Student: The target is the Co-chaperone DjlA N-terminal domain-containing protein.

Target sequence: MLDKILSLLQDGPKAPPVATVASGDAKQVAAAALMVEAARLDRDFDDGERATITRVVKEQFGLTDDAANDLVDVAEQRQKANYSNMAFINIVANSFDESEKKDLLKMLWAVALADGSLHKFEEHLVNHVAKQLGLSADDTAAAKEAAKG

Starting binder: SKEEEEFAQQKAFINELKRIIREDLASGKSPVPEELRELLQELDDVDENDRDGVYEVIGKIHWILKDELKESKSPILKKLYELVKKEVKKVEAQ

This is the structural model for those sequences.
């Protein structure tokens, strides 16, 4: 399974599916990769943070446990492959509708707030993603409150 | 103004990173990953008024260097990491 996913990554960046809006794997990987970034900014990416991301993607994307774990494995590998966050943001911008973009902000806040502390770099990441997706400061604040709750 | 001074300090930080990388590339045996060099080019292209975008890229560079140094003892990577770590501490203190 992992070898097949890695093969797709080697081909995927150069030849993403033509219907990238319809490709659940590509946009889900991009969203999860941004969550991995949020988890790594001020701390090591450990089993606890991985578990948080896995739960969030499972719930939001309606995945099985196995599919959610595979998604997070791929997202971590894509993020370690040193892709710019703008590559992930552009995939989301082109494939998520406005409601899905707001859900992504909520997911990013959920990851950033998971240990009970918010650090400035995590806040800057979420604010930057929101701006690149065309979402307002009010949208970002609403997503933050929704993630607390 | 304080805002202008902070921007000038950030710009000086970015220029020092680029200088170190440029000298390392000239050596012909750079241990710096190409993706890190691409991120530094992204900083060069960043709108100076987009502070969230600049800080996002600095944060990414910070954890990449931290991760690379788990397995590498490259003096250039260590030099870059110490410079970036100092900048991260400055930002967190604001």

Tutor: The structures and binding outcomes we discuss are all computed predictions, not measurements.

Student: Does Tyr55Ser + Lys60Tyr + Gln94Phe in the binder impair binding?

Tutor: Yes, predicted binding is severely impaired. In the parent sequence, Tyr55 rests against the target's Phe121 and His124, and the Gln94 backbone hydrogen-bonds to target Lys120. Binder Lys60 forms a salt bridge with target Glu37 and hydrogen-bonds to the target's Asn85 and Tyr83 backbone. The variant has no reliable pose, and no single mutation can be blamed.

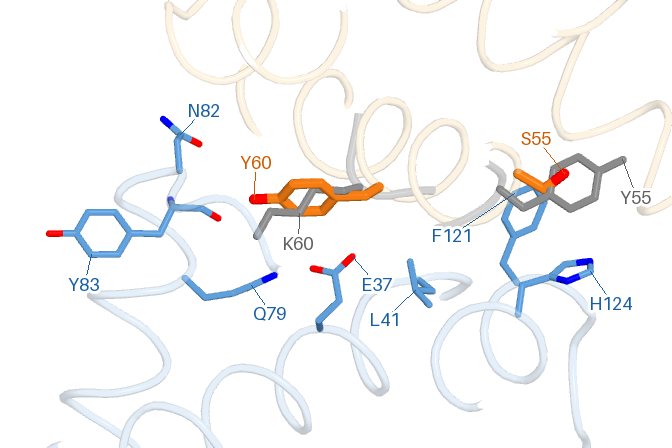
Lys60Tyr and Tyr55Ser overlaid on the parent's pose, with old side chains gray, new ones orange and target residues, including Glu37, Tyr83 and Phe121, blue. The close-ups each come from a single predicted structure, whose polar contacts are dashed; some don't hold up in repeat predictions, and the text doesn't count them.

Student: If Leu39Met + Asp52Val + Tyr55Phe were made, would the binder be stronger or weaker?

Tutor: Much weaker in the prediction, with no dependable placement. Binder Leu39 only grazes target Ser84, but Asp52 hydrogen-bonds to the target's His124, lies against its Asn127 and His128, and pairs with its Lys131. Valine offers neither charge nor side-chain hydrogen bonds, which may contribute.

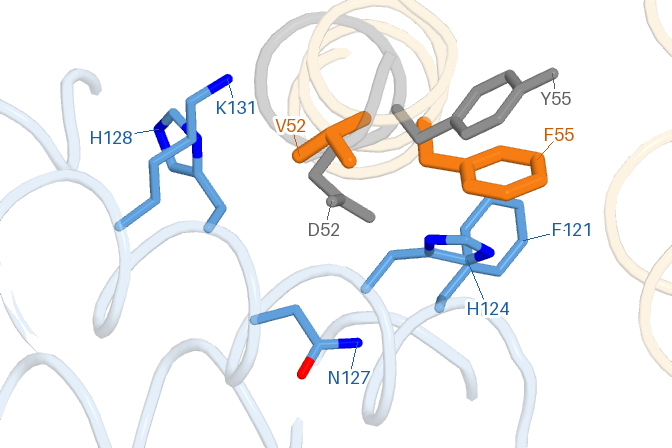
Asp52Val and Tyr55Phe near target Phe121, His124 and Lys131.

Student: Can Glu35Tyr + Asp52Tyr + Trp63Asn be regarded as beneficial?

Tutor: No, it is predicted to be highly detrimental, and the pose is uncertain. Binder Glu35 has no steady contact to lose. However, this step removes both the Asp52 charge and the Trp63 ring, which hydrogen-bonds to the target's Glu37 and packs against its Glu37, Arg40 and Gln79.

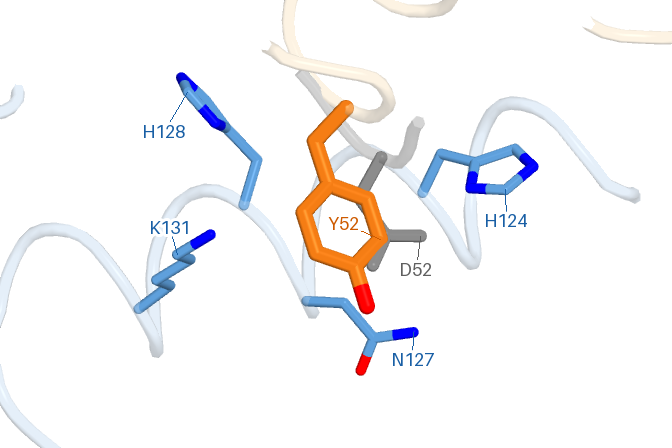
Asp52Tyr beside target His124, Asn127, His128 and Lys131.

Student: Suppose someone swapped in Asp52Leu alone. Would that be an upgrade?

Tutor: No, a large predicted downgrade, without a trustworthy pose. Leucine is close to aspartate in shape but cannot pair with target Lys131 or hydrogen-bond to target His124. That suggests polar chemistry matters at this spot on the binder's third helix.

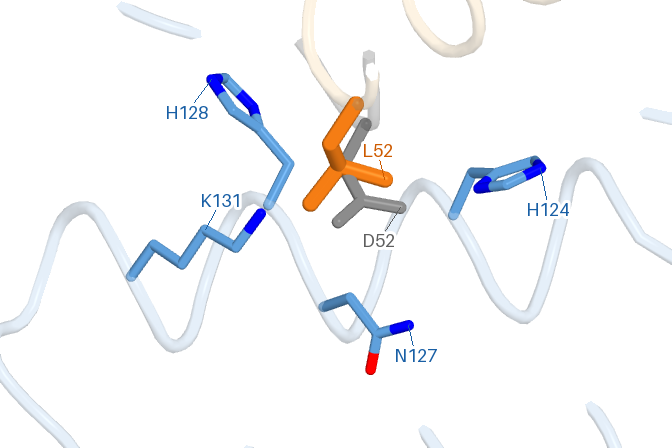
Asp52Leu overlaid on the parent's pose, near target His124 and Lys131.

Student: Does Asp52Glu impair binding?

Tutor: Yes, modelled binding is impaired, and the placement is again uncertain. Glutamate keeps the charge but is one carbon longer. Aspartate's shorter reach probably fits the target's His124 and Lys131 better.

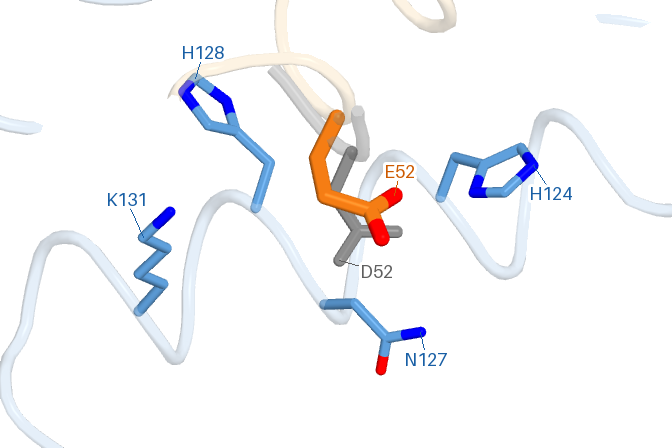
Asp52Glu with target His124, Asn127, His128 and Lys131.

Student: Would you call the binder stronger or weaker with Tyr55Phe alone?

Tutor: Weaker, as predicted. Phenylalanine keeps the ring that meets target Phe121 and His124 and drops only the hydroxyl. That group shows no hydrogen bond to the target, and the variant has no settled pose, so the contacts don't explain the loss.

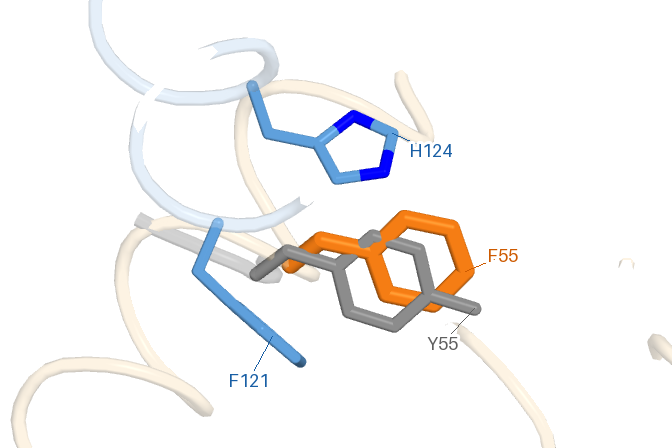
Tyr55Phe beside target Phe121 and His124.

Student: Can Glu92Tyr be considered beneficial for engaging the target?

Tutor: No, it is computed to be detrimental. Glu92, in the binder's fourth helix, leans on target Phe121. Another aromatic ring might seem a natural partner there, but no clear pose emerges, and the cause remains open.

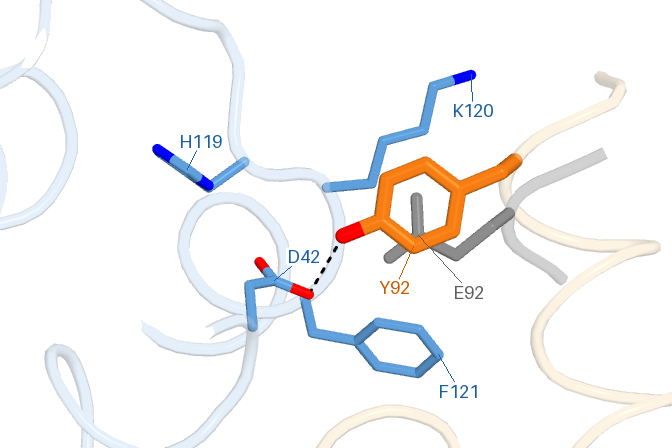
Glu92Tyr near target Asp42, His119, Lys120 and Phe121.

Student: Would swapping in Tyr55Ser + Gly59Lys + Gln94Glu be an upgrade?

Tutor: No, a steep downgrade in the prediction. Serine removes the ring at binder position 55, while lysine puts a long, charged chain where Gly59 just brushes the target's hydrophobic Leu41 and Phe121. Either could hurt, as could the change at the binder's tip, but there is no reliable pose to judge from.

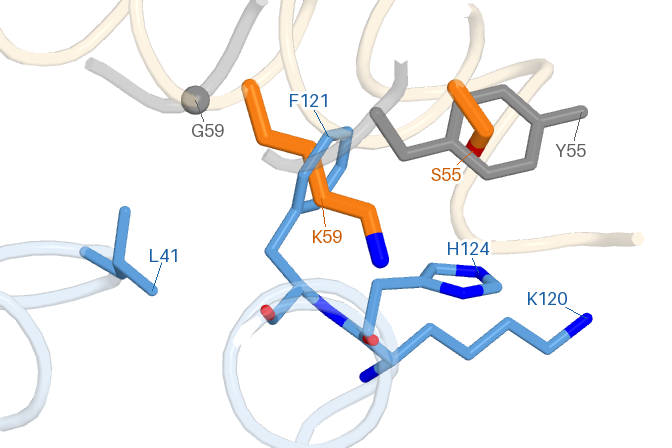
Tyr55Ser and Gly59Lys overlaid on the parent's pose, near target Leu41, Phe121 and His124.

Student: Does Glu56Tyr impair binding?

Tutor: No, it greatly improves predicted binding, and this variant becomes the parent sequence. Glu56, in the binder's third helix, sits close to the like-charged target Glu37. Tyrosine hydrogen-bonds to that residue instead, keeps the bond to target Asn85 and the packing on target Leu125 and His128, and adds packing against the target's Glu37, Leu41 and His124. Relieving repulsion while filling a partly hydrophobic site probably outweighs the losses elsewhere, such as binder Glu42's bond to target Ser84.

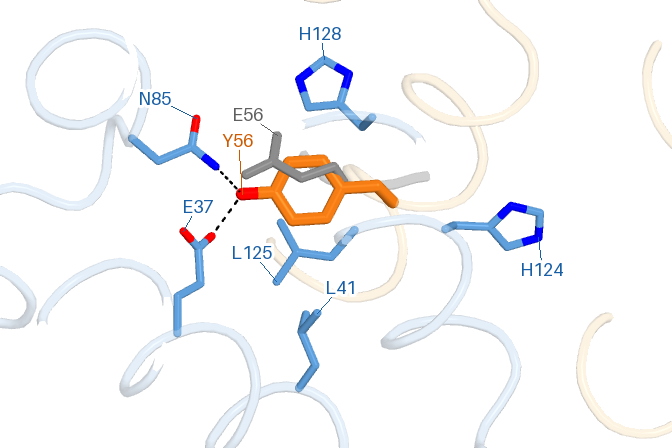
Glu56Tyr among target Glu37, Leu41, Asn85, His124, Leu125 and His128.

Student: If Tyr55Ala + Gly59Tyr + Trp63Arg were made, would the result be stronger or weaker?

Tutor: Weaker, by prediction. Binder Ala55 still touches target His124, and Tyr59 packs against target Leu41 and Phe121, but binder Ile58 and Val88 lose their hold on that phenylalanine. Binder Arg63 pairs with target Glu37 yet brings positive charge near target Arg40, where tryptophan had packed. Crowding and repulsion are both plausible.

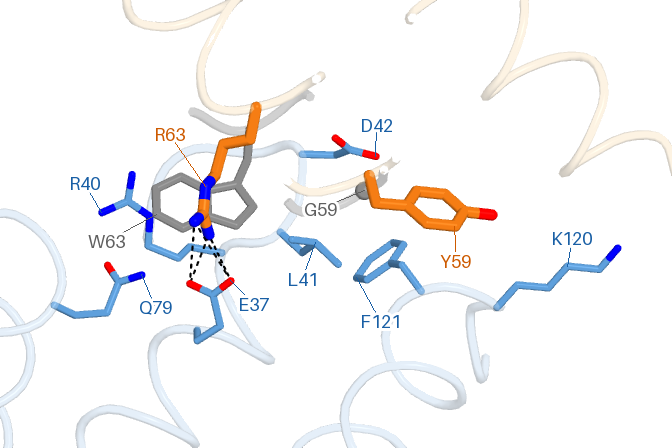
Trp63Arg and Gly59Tyr near target Glu37, Arg40, Leu41 and Phe121.

Student: Can Asp50His + Tyr55Ala + Glu92Gln be regarded as beneficial?

Tutor: No, the modelled effect is detrimental. Asp50, in a binder loop, hydrogen-bonds to target His128 and forms a salt bridge with target Lys131, whereas histidine merely skims target Gln132. Binder Ala55 and Gln92 contact target His124 and Phe121 respectively. The lost aspartate is a reasonable suspect, though this step doesn't isolate it.

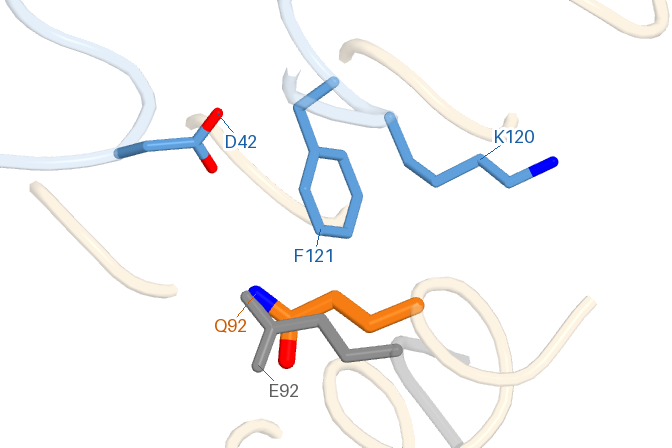
Glu92Gln near target Asp42, Lys120 and Phe121.

Student: Suppose Gln94Asp went in. Is that an upgrade?

Tutor: No, a predicted downgrade. The binder's last residue hardly reaches target Lys120 either way, and aspartate forms no salt bridge with it. Binder Glu38, Glu42 and Lys60 even gain packing on target Tyr83, so the contacts leave this result unexplained.

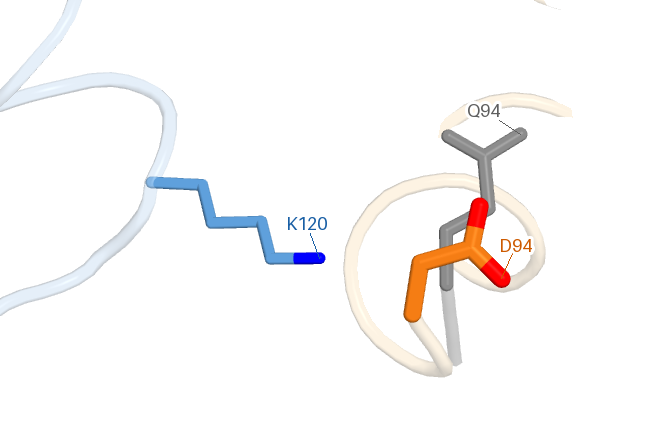
Gln94Asp beside target Lys120.

Student: Does Glu38Gln impair binding?

Tutor: No, computed binding is left about the same, and the parent sequence stays. Glu38, in the binder's second helix, has no steady target contact here, and glutamine only brushes target Tyr83, so there seems little to gain or lose.

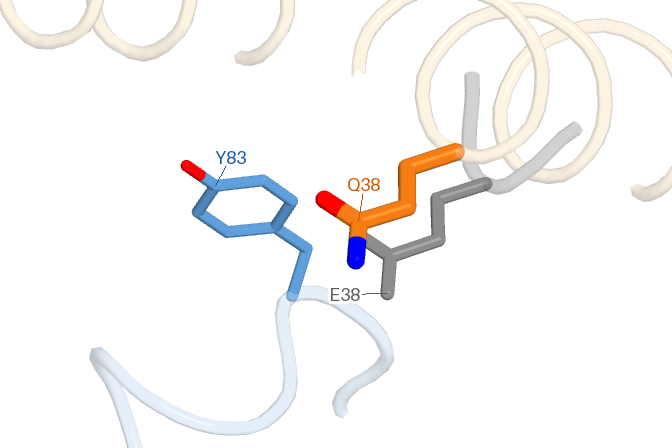
Glu38Gln beside target Tyr83.

Student: Would Glu42Val + Asp45Glu + Trp63Tyr give a stronger or weaker binder?

Tutor: Much stronger in the prediction, and all three mutations enter the parent sequence. In the binder's second helix, Val42 packs against target Tyr83 and Ser84, which glutamate scarcely reached. Binder Glu45 hydrogen-bonds to target Ser84 and rests on target Met86, where the shorter aspartate had no steady contact.

In the third helix, Tyr63 keeps tryptophan's packing on target Arg40 and Leu41 and adds hydrogen bonds to target Glu37 and Gln79. Binder Glu38, Leu39 and Glu68 also close around target Tyr83. The broader interface probably explains the gain, but the credit cannot be divided.

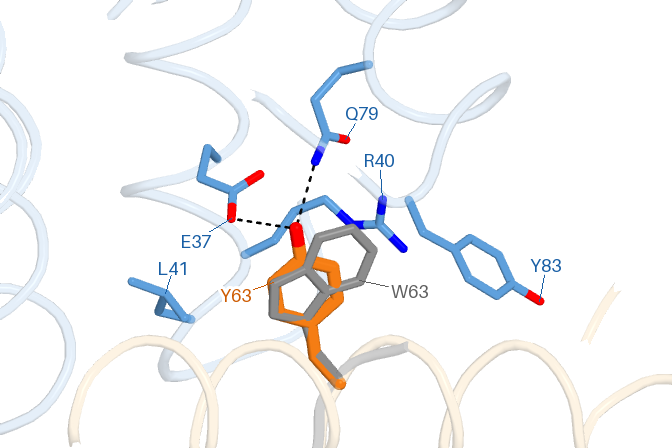
Trp63Tyr among target Glu37, Arg40, Leu41, Gln79 and Tyr83.

Student: Can Tyr55Val be counted as beneficial?

Tutor: No, it is predicted to be inconsequential, so tyrosine stays. Valine maintains the contact with target His124 and also meets target Phe121, as binder Glu92 now does. In this parent sequence, at least, position 55 apparently needs no aromatic ring.

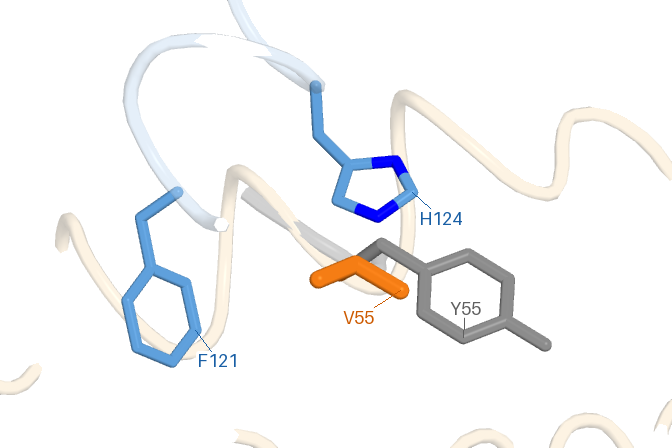
Tyr55Val beside target Phe121 and His124.

Student: Suppose someone swapped in Gly53Leu + Tyr56Glu + Ile58Phe. An upgrade?

Tutor: No, a major computed downgrade. Binder Leu53 gains packing on target His128, and Phe58 meets target Phe121 as isoleucine did. But binder Glu56 again puts negative charge near target Glu37 and gives up packing on the target's Glu37, Leu41 and His124. Given the earlier Glu56Tyr step, that reversal is likely a large part of the loss.

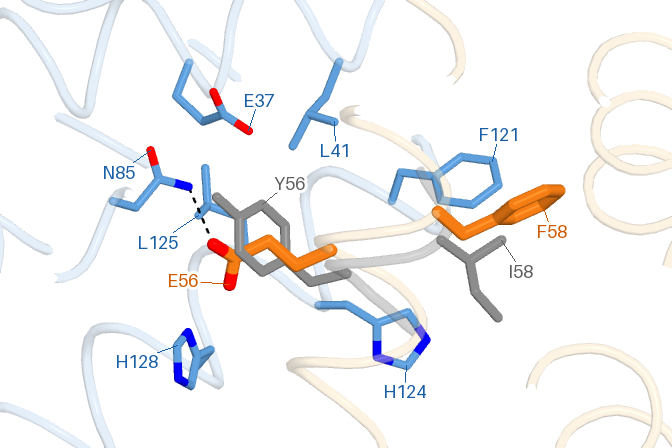
Tyr56Glu and Ile58Phe near target Glu37, Leu41, Phe121 and His128.

Student: Does Gly59Tyr + Glu68Asp + Gln94Ser impair binding?

Tutor: Yes, predicted binding is impaired. Binder Tyr59 settles on target Phe121, while Ile58 loses that contact and Tyr63 lets go of target Glu37. Binder Asp68 keeps the hydrogen bond to target Tyr83 but not the packing, and Ser94 stays peripheral. Bulk at position 59 may displace its neighbours, though it is never tested alone.

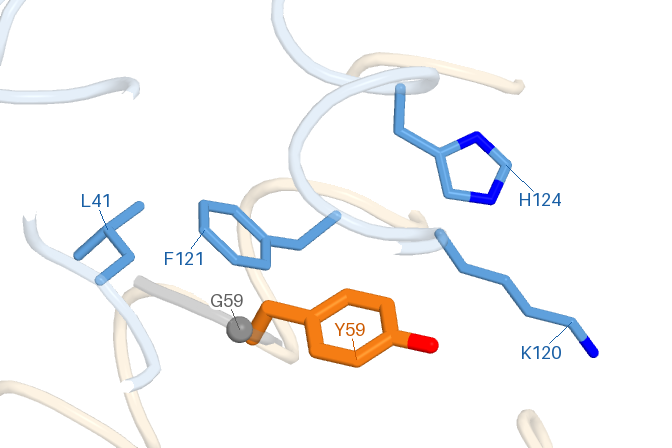
Gly59Tyr near target Leu41, Lys120, Phe121 and His124.

Student: Which design comes out best overall?

Tutor: The one carrying Glu42Val + Asp45Glu + Glu56Tyr + Trp63Tyr. It is predicted to bind far better than the start, with a confidently modelled interface.

Its sequence: SKEEEEFAQQKAFINELKRIIREDLASGKSPVPEELRELLQVLDEVDENDRDGVYYVIGKIHYILKDELKESKSPILKKLYELVKKEVKKVEAQ

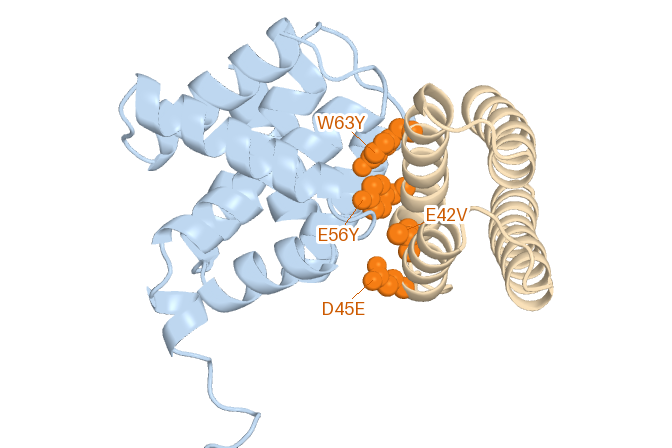
The whole final complex, with the target pale blue, the binder pale orange and side chains that differ from the start as orange spheres.

Student: So what does this target want from a binder?

Tutor: The predictions favor an interface centred on the binder's third helix. The clearest preference is tyrosine at 56, which hydrogen-bonds to target Glu37 and Asn85 while packing against target Leu41 and Leu125. Aspartate at 52, facing target His124 and Lys131, beats even glutamate. Binder Asp50 and Lys60 supply opposite charges to target Lys131 and Glu37 respectively. As a group, binder Val42, Glu45 and Tyr63 are also favored, offering a small hydrophobic side chain to target Tyr83, a longer acid to target Ser84 and a hydrogen-bonding ring to target Glu37 and Gln79.

The predictions disfavor glutamate at binder position 56, hydrophobic residues at 52, tyrosine at 92 and aspartate at 94. Position 55 is less clear, since valine is tolerated in one parent sequence and phenylalanine loses ground in another. Large residues at 59 appear only in losing combinations, so glycine is the safer choice there, with binder Ile58, Val88 and Val91 covering target Phe121.